Target, long chain fatty acid-CoA synthetase Faa4p from Mycobacterium (possibly a single domain of it): MPIQQPTLRRPQSFGSTRTRRVAPRVTGPTVGQCFDIEVIRDTDGWMVRIPEIGASARASRRAAIELVARECIAEQTGIPIGYVVVFVAREIV

Starting binder, a nanobody of 119 residues: QVKLQESGGGLVQPGESLTLSCAVSVRISSFSMVGWYRQAPGKQREMVASISRSGSEIYLDSVKGRFTVSRDNTKNTVKLQMNSLKPEDTAIYYCNAVNYYPDSEDRYWGQGTQVTVSS

Computed backbone of the complex, before any changes:
Amino acid sequence: MPIQQPTLRRPQSFGSTRTRRVAPRVTGPTVGQCFDIEVIRDTDGWMVRIPEIGASARASRRAAIELVARECIAEQTGIPIGYVVVFVAREIV
Amino acid sequence: QVKLQESGGGLVQPGESLTLSCAVSVRISSFSMVGWYRQAPGKQREMVASISRSGSEIYLDSVKGRFTVSRDNTKNTVKLQMNSLKPEDTAIYYCNAVNYYPDSEDRYWGQGTQVTVSS
């Protein structure tokens, strides 16, 4: 059965399903989608809450917070990670 | 060739636990993220829990505190421990792996395993 997608790719015949997604092409200056995040220090490390998407993340170091937040948003929204911008709206130590 | 094979699904009662496992045919440390999505009938597929190459964990808020994602790089497996299961957790659960590039991604899916929590 053909797949009617922008790429028109047919599925492979093995037991696992492989899906390749190509991000929408942006032809002008890239405008990031900005998401507010909350950063919280606790006994096990750092927690990030991202209320706009109903998801959270954990990292062991504060320096990893912005990357993991962008990963979380990309996974939940499907927005390519290179277009995701985060703003720390609140930090609780 | 990347293959993902889920196991551990089944029928359980509310409040019970299940452990899903995913065997991956290549080193899982080569992926940006590995984890679990689910799709209930008539609903869109949603991310449930994922773990990054660096070990950072990401959770859908409705499962946080009940579900735990983990990986074993030596066994090339990804696991989802699901505790305190509820009927709304009923879905097909899919193992997923992704490599990110700045404006694209390569994403791989398993065949799915059914989890049914009786009401």
């Amino acid at each position: 059965m053909p797949i009617q997608q922008p790429t028109l790719r047919r599925p492979q015949s093995f037991g696992s399903t492989r899906t390749r997604r190509v991000a929408p092409r942006v032809t002008g200056p890239t405008v990031g989608q900005c998401f507010d995040i909350e950063v919280i220090r606790d006994t096990d490390g750092w927690m990030v809450r991202i209320p706009e998407i109903g998801a959270s993340a954990r990292a062991s170091r504060r320096a990893a917070i912005e990357l993991v937040a962008r990963e979380c948003i990309a996974e939940q929204t499907g927005i390519p990670i290179g277009y995701v911008v985060v703003f720390v709206a609140r930090e609780i130590v | 060739q990347v293959k993902l094979q889920e196991s551990g699904g089944g029928l359980v009662q509310p409040g019970e636990s299940l452990t899903l496992s995913c065997a991956v045919s290549v080193r899982i440390s080569s992926f940006s993220m590995v984890g679990w999505y689910r799709q209930a009938p008539g609903k869109q597929r949603e991310m449930v829990a994922s773990i990054s190459r660096s070990g950072s964990e990401i959770y859908l808020d409705s499962v946080k505190g009940r579900f735990t994602v983990s990986r074993d790089n030596t066994k090339n497996t990804v696991k989802l421990q699901m505790n305190s299961l509820k009927p709304e957790d009923t879905a097909i659960y899919y193992c997923n792996a992704v490599n990110y590039y700045p404006d694209s991604e390569d994403r791989y899916w398993g065949q799915g395993t059914q989890v049914t929590v009786s009401s």

The site centred on a target helix bearing Val68, Glu71, Cys72 and Glu75, beside a strand running from Gly54 to Ala59. In the starting model, the binder's CDR2 paired with that strand, while its Met33, Tyr37, Ile58 and Tyr100 met the helix. CDR3 also reached the target's Ile81 to Tyr83 and an arginine-rich stretch near its N terminus. Numbering is sequential along each chain, with no antibody scheme applied.

All structures here were generated by models, and every effect on binding was predicted from them rather than measured. In each round, substitutions were made in the parent, the best design up to that point.

## Round 1: S52L/Y100W/S104E

For the S52L/Y100W/S104E variant, the predicted strength of binding shrank sharply. In the parent, CDR3 Tyr100 lay against the target's Ala74 and Ile81 and hydrogen-bonded to Glu75. Ser52 in CDR2 only grazed the target's Glu71, and Ser104 in CDR3 its Arg21 and Ala23. The variant could not be placed reliably on the target. All three side chains grew, so crowding was plausible, but none could be singled out.

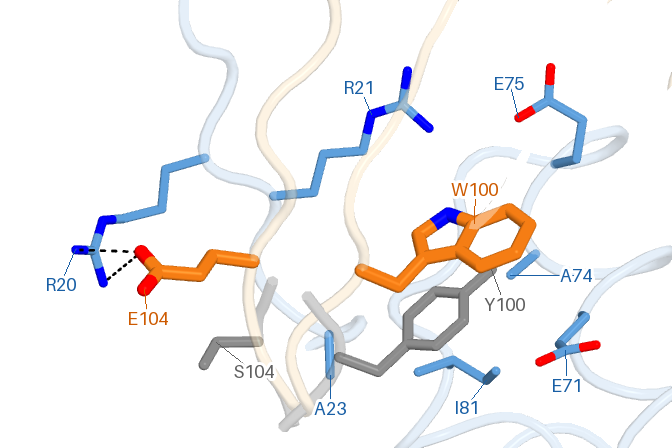
Y100W and S104E near target Arg21, Ala74, Glu75 and Ile81, with old side chains in gray, new ones in orange and target residues in blue. Only one of the repeated predictions is pictured each time, with dashes for its possible hydrogen bonds; the discussion ignores those that don't recur across predictions.

## Round 2: M33R/E57Q/D106W

Predicted affinity after M33R/E57Q/D106W stood below that of the parent. In CDR1, Met33 had rested on the target's Glu71 and Glu75, whereas arginine formed a salt bridge with Glu71 and left Glu75. Gln57 kept the CDR2 backbone pairing with target Arg58. In CDR3, Trp106 traded aspartate's salt bridge to target Arg20 for nonpolar contact with Arg18 and Arg20. A new salt bridge was evidently no guarantee of a better design.

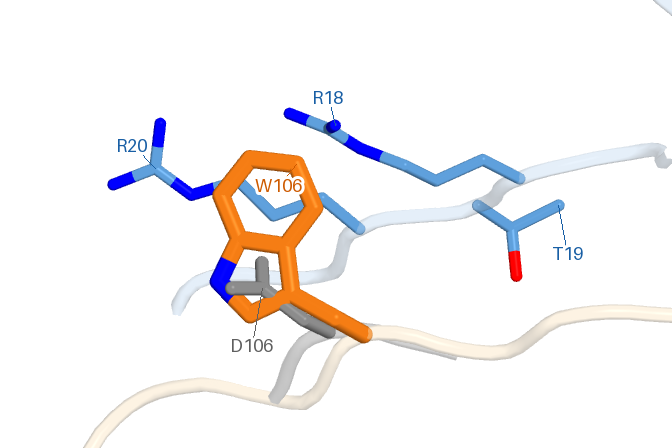
D106W beside target Arg18, Thr19 and Arg20.

## Round 3: D106Y

With D106Y, the binder was predicted to rank far below the parent. Asp106 had paired its charge with the target's Arg20, and with tyrosine there the modelled complex was too uncertain to read. Either the lost charge or the added bulk could have been responsible.

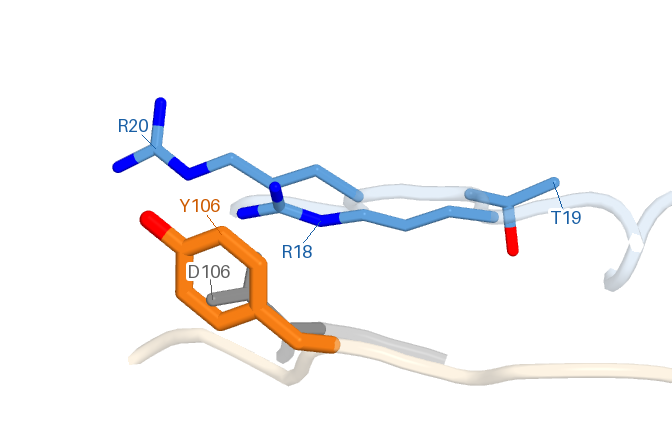
D106Y with target Arg18, Thr19 and Arg20.

## Round 4: S56H

S56H gave what was probably a worse binder, according to the prediction. The binder's Ser56, in CDR2, had sat against Val68 of the target helix. Histidine left no dependable binding geometry, perhaps because its ring needed more room than this spot offered.

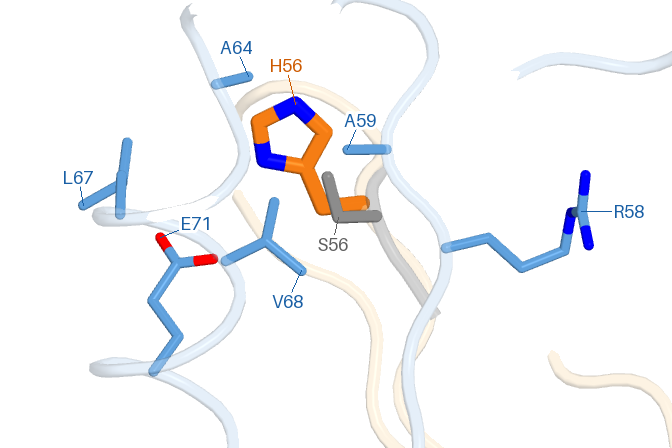
S56H among target Arg58, Ala59, Ala64, Leu67, Val68 and Glu71.

## Round 5: M33N

The takeaway for M33N was that predicted binding deteriorated. Met33 had lain across the target's Glu71 and Glu75, and the asparagine variant found no convincing placement. Glutamate has nonpolar carbons beneath its charged tip, and a short, polar amide may have covered them less well than methionine.

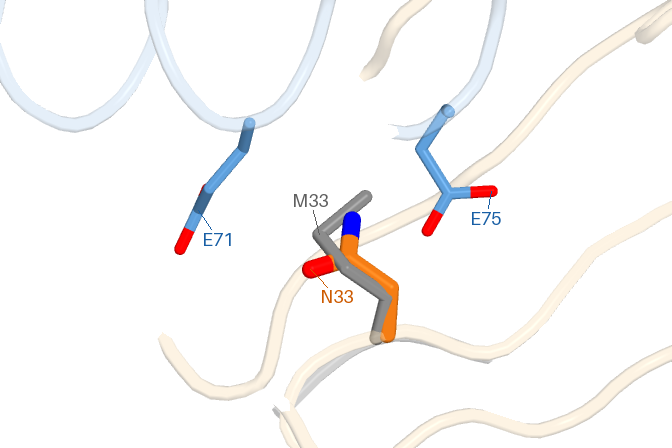
M33N facing target Glu71 and Glu75.

## Round 6: S104I

For the S104I variant, computed binding strength fell steeply. Ser104 had made only glancing contact with the target's Arg21 and Ala23, yet isoleucine left the binder's position unresolved. The contacts did not explain so large a loss, though the CDR3 loop may have needed a small residue here to hold its shape.

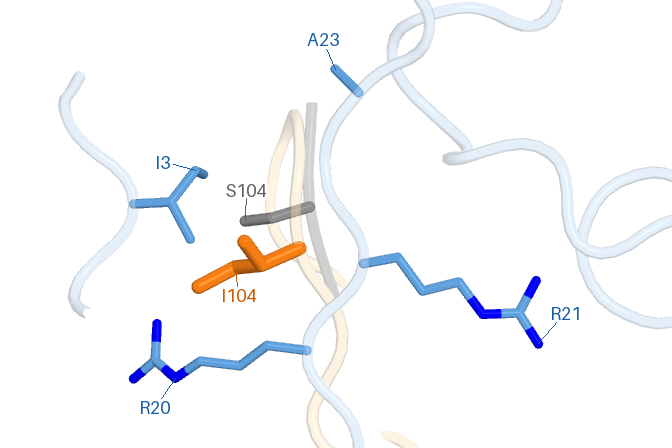
S104I near target Ile3, Arg20, Arg21 and Ala23.

## Round 7: E57A/D103I/R107Q

Modelled affinity after E57A/D103I/R107Q stood far below the parent's. The binder's Glu57 had bonded to target Arg58 through the backbone, and Asp103 had leaned on target Tyr83. Arg107 in CDR3 had made a backbone bond to target Thr19 and a salt bridge to Glu75, despite the nearby positive charge of Arg21. No trustworthy complex emerged. Losing that bridge was one possible cause, but it was not tested alone.

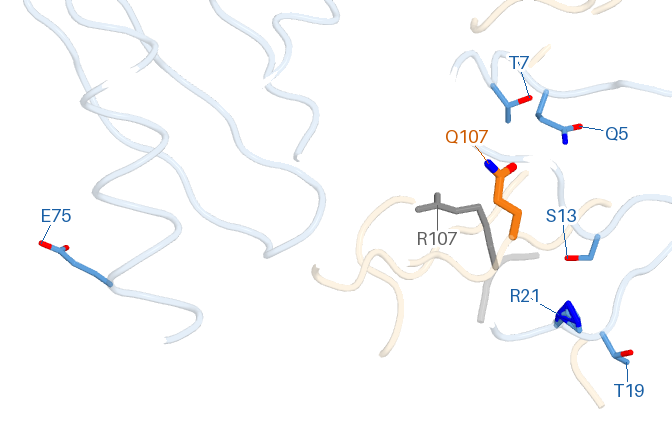
R107Q with target Thr19, Arg21, Glu75 and neighbouring residues.

## Round 8: Y59T

With Y59T, the binder was expected to rank far above the parent. Both tyrosine and threonine at this CDR2 position hydrogen-bonded to the target's Ser56 through the backbone, so the contacts did not account for the gain. Threonine favors extended strands and may have steadied the pairing. This variant became the parent.

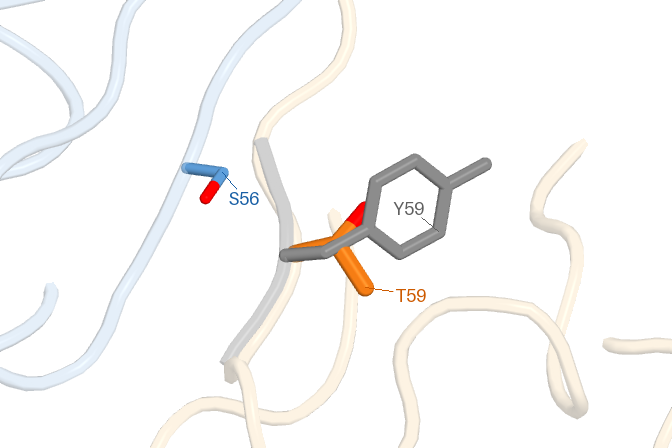
Y59T opposite target Ser56.

## Round 9: D106N

D106N was predicted to be a roughly neutral change. In the new parent, Asp106 formed salt bridges with the target's Arg18 and Arg20. Asparagine held no lasting contact, the binder shifted, and its Arg107 and Tyr108 let go of target Thr19 and Arg18. The charge therefore seemed dispensable, which suggested that bulk had been the problem with tyrosine in round 3. The parent kept Asp106.

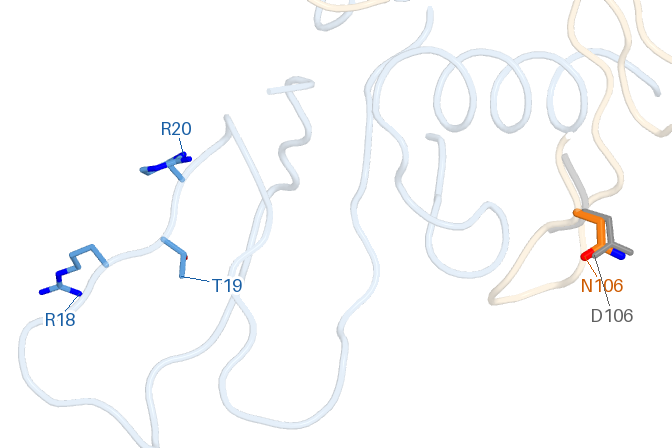
D106N alongside target Arg18, Thr19 and Arg20.

## Round 10: M33L

The result for M33L was that predicted binding improved. Met33 in this parent touched only the target's Glu71, whereas leucine covered both Glu71 and Glu75. The binder's Tyr100 gained contact with target Ala74, although its framework Tyr37 lost a bond to the Glu75 backbone and its Met47 drew away from Glu75. Leucine probably fitted the nonpolar stems of the glutamates more snugly. It was carried forward with Thr59.

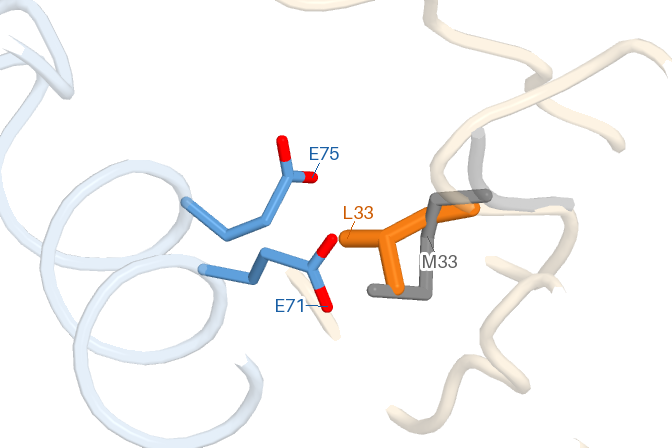
M33L against target Glu71 and Glu75.

## Round 11: S32A

For the S32A variant, the predicted strength of binding persisted at about the parent's level. Serine and alanine at this CDR1 position both just brushed the target's Glu71. The binder's Met47 regained target Glu75, while its Tyr100 lost nonpolar contact with Ala74 and Glu75. The serine hydroxyl apparently contributed little, and the parent stayed unchanged.

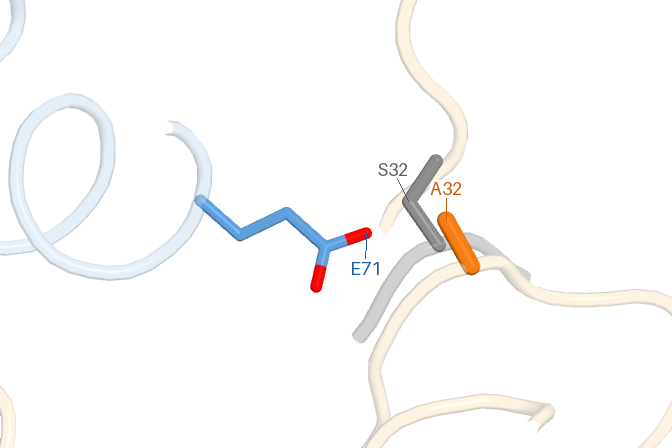
S32A near target Glu71.

## Round 12: I58S

Computed affinity after I58S stood far below that of the parent. Ile58 in CDR2 had spanned Val68, Glu71 and Cys72 on the target helix, but serine reached only Cys72. The binder moved, and Tyr100 lost its nonpolar contacts with target Glu71, Ala74 and Glu75. New framework contacts with target Glu75 and Gln76 did not compensate. Isoleucine seemed to be a hydrophobic anchor that helped to position the whole binder.

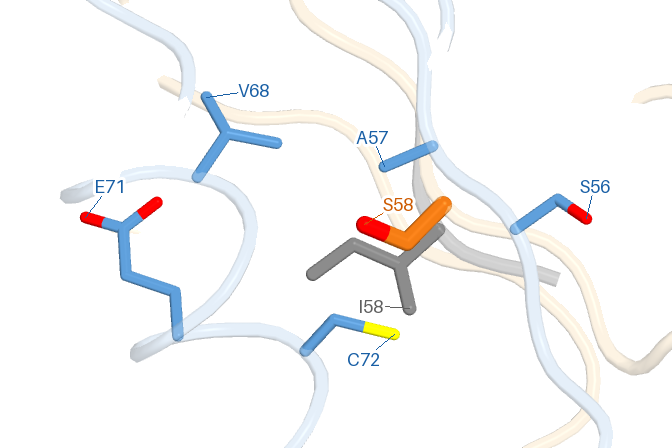
I58S between target Ser56 and Ala57 on the strand and Val68, Glu71 and Cys72 on the helix.

## Round 13: D103S

With D103S, the binder was predicted to rank alongside the parent. In this parent, CDR3 Asp103 bonded to the target's Ala23 through the backbone, and serine did the same. Such a bond needs no particular side chain, which may explain the tolerance. The substitution was not kept.

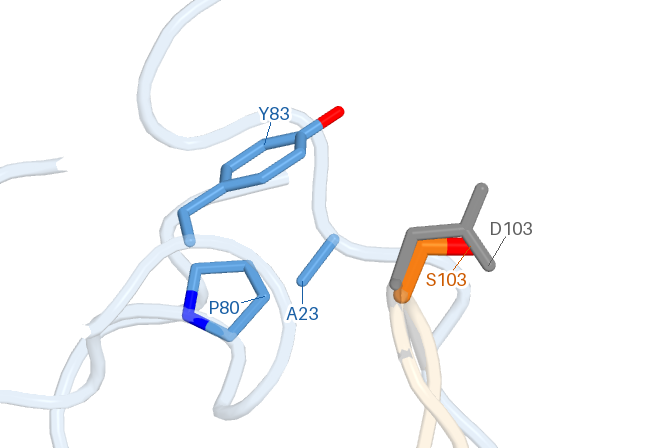
D103S with target Ala23, Pro80 and Tyr83.

## Round 14: L33G

L33G yielded a much worse binder in the prediction. Leu33 had covered the target's Glu71 and Glu75, and with glycine the model could not settle on a complex. Removing the side chain probably left a gap over the helix, and it may also have loosened the binder's backbone.

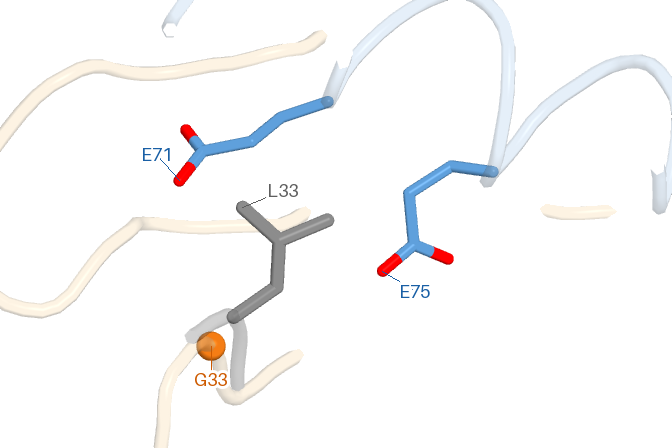
L33G across from target Glu71 and Glu75.

## Round 15: Y100W/Y101W/Y108T

The takeaway for Y100W/Y101W/Y108T, all in CDR3, was that modelled binding deteriorated badly. Trp100 still lay against the target's Glu71, Ala74, Glu75 and Ile81, but lacked tyrosine's hydrogen bond to Glu75. Position 101 remained marginal, near target Arg20 and Ile81, and Thr108 gave up most of tyrosine's contact with target Arg18. The binder's Leu33 also lost Glu71, and its Asp106 lost the bridge to Arg20. Both variants containing Trp100 had now fared poorly, though neither isolated it.

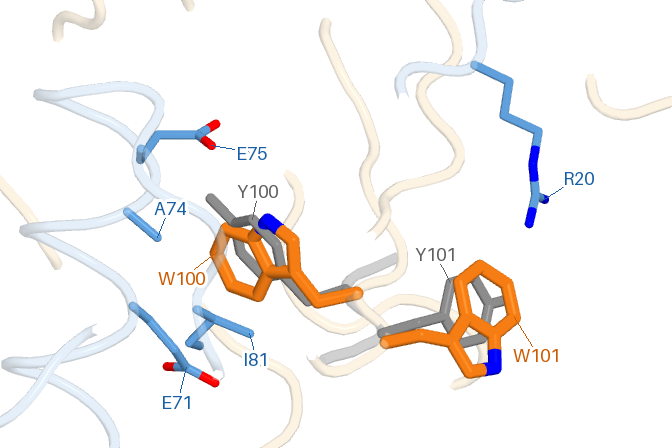
Y100W and Y101W with target Arg20, Glu71, Ala74, Glu75 and Ile81.

## Round 16: S32N

For the S32N variant, expected binding strength was about unchanged. Asparagine, like serine, merely skimmed the target's Glu71. Together with round 11, this suggested that position 32 lay at the rim of the interface and accepted small side chains, polar or not. The parent retained serine.

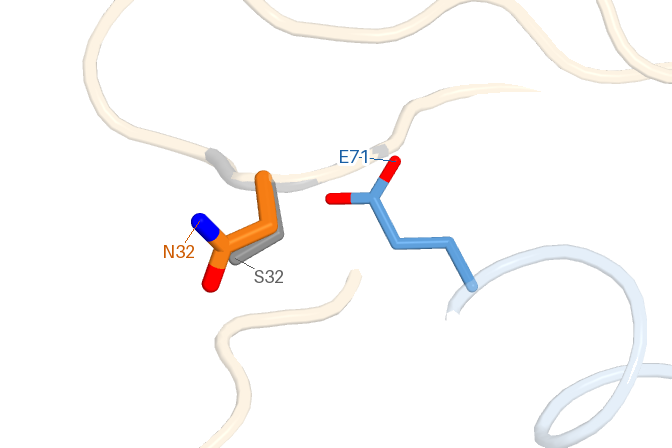
S32N near target Glu71, with the old binder laid onto the new pose.

## Round 17: L33V

Predicted affinity after L33V stood far below the parent's. Valine touched the target's Glu71 and Glu75 just as leucine had, so the differences lay elsewhere. The binder's Asp61 lost a bond to the backbone of target Ser56, its Tyr100 lost nonpolar contact with Glu75, and its Gln111 left Gly15. Its Tyr37 and Met47 gained bonds to target Glu75 and Gln76. Valine is shorter and branches at the beta carbon, so it may have seated the binder differently.

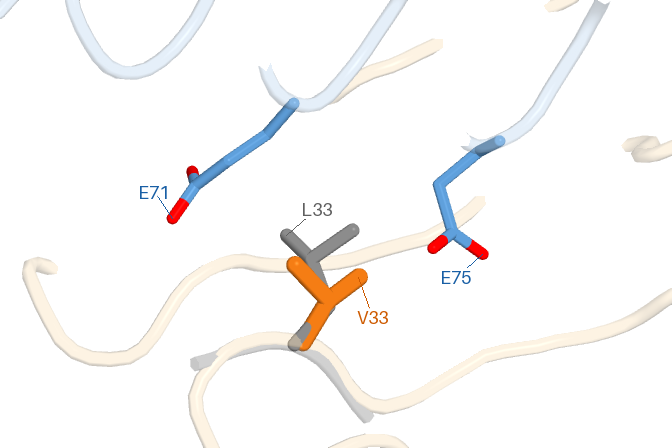
L33V beside target Glu71 and Glu75.

## Round 18: S32A/T59F/E105D

With S32A/T59F/E105D, the binder was predicted to rank above the parent. Phe59 kept the backbone bond to target Ser56 and laid its ring against the target's Met47, Ser56 and Ala57. Ala32 stayed at the rim, and Asp105 in CDR3 gave up glutamate's hold on target Arg21. The binder's Ile58 moved from Val68 and Glu71 toward Glu75, and its Tyr37 regained the Glu75 backbone.

Since S32A alone had been neutral, the new ring contacts were a plausible source of the gain, although T59F was not separated from E105D. Round 8 had evidently not shown a simple need for a small residue at position 59. All three substitutions entered the parent.

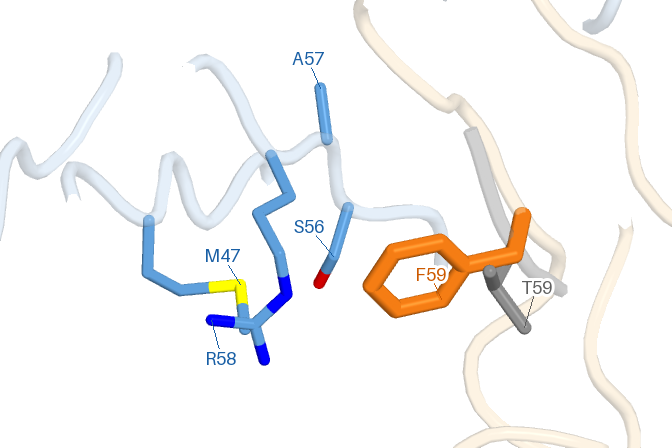
T59F over target Met47, Ser56, Ala57 and Arg58.

## Round 19: L33I

L33I produced a far worse binder by prediction. Leu33 in this parent rested on the target's Glu75, whereas isoleucine contacted Glu71 instead. The binder shifted, and Phe59 lost its nonpolar contacts with the target's Met47, Ser56 and Ala57. Isoleucine matches leucine in size but shares valine's beta branch, so shape was the likely cause.

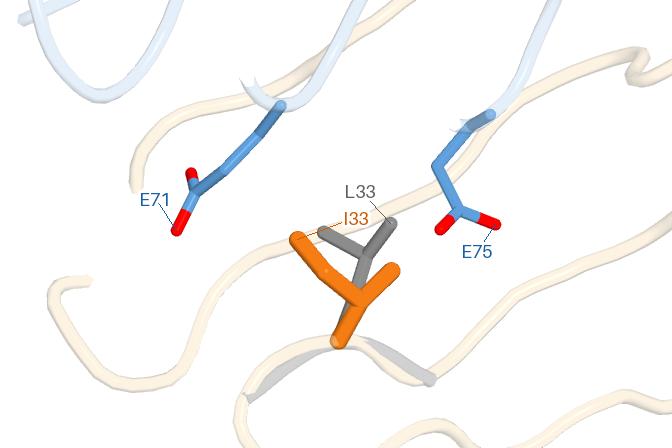
L33I with target Glu71 and Glu75, the old binder laid onto the new pose.

## The resulting design

The best design came from round 18 and differed from the start by S32A/M33L/Y59F/E105D. Its interface was modelled with confidence, and it was predicted to bind far better than the starting nanobody.

Final binder: QVKLQESGGGLVQPGESLTLSCAVSVRISSFALVGWYRQAPGKQREMVASISRSGSEIFLDSVKGRFTVSRDNTKNTVKLQMNSLKPEDTAIYYCNAVNYYPDSDDRYWGQGTQVTVSS

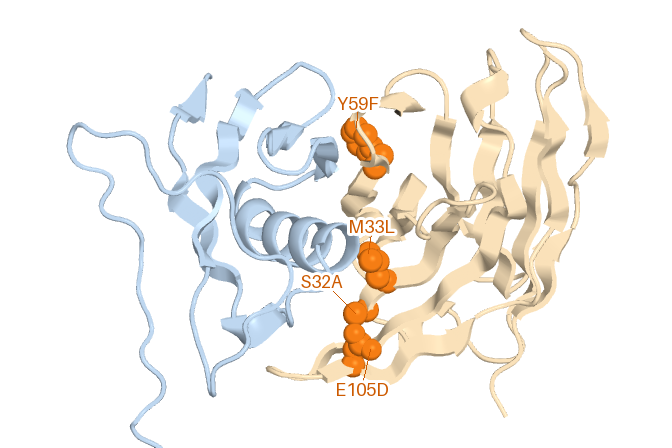
The whole final complex, with the target in pale blue, the binder in pale orange and side chains that differ from the start as orange spheres.

## What this target wanted from a binder

The predictions favored nonpolar cover for the target helix, with polar partners for its Glu75. At binder position 33, leucine did best and methionine was workable, while asparagine, glycine and the beta-branched valine and isoleucine all did worse. Position 58 appeared to need a substantial hydrophobic side chain such as isoleucine. The binder's Tyr37, Tyr100 and Arg107 supplied hydrogen bonds and a salt bridge to Glu75 and seemed worth preserving, though none was changed alone.

Along the target strand, the models favored backbone pairing through binder positions 57, 59 and 61. At 59, threonine outperformed tyrosine, and phenylalanine reached the target's Met47 in the best combination.

The predictions argued against histidine at binder position 56, isoleucine at 104 and large aromatics at 106, where serine, serine and a compact aspartate or asparagine served, respectively. Positions 32 and 103 tolerated small replacements. Salt bridges from CDR3 to the target's N-terminal arginines appeared to matter less than a close fit on the helix and strand.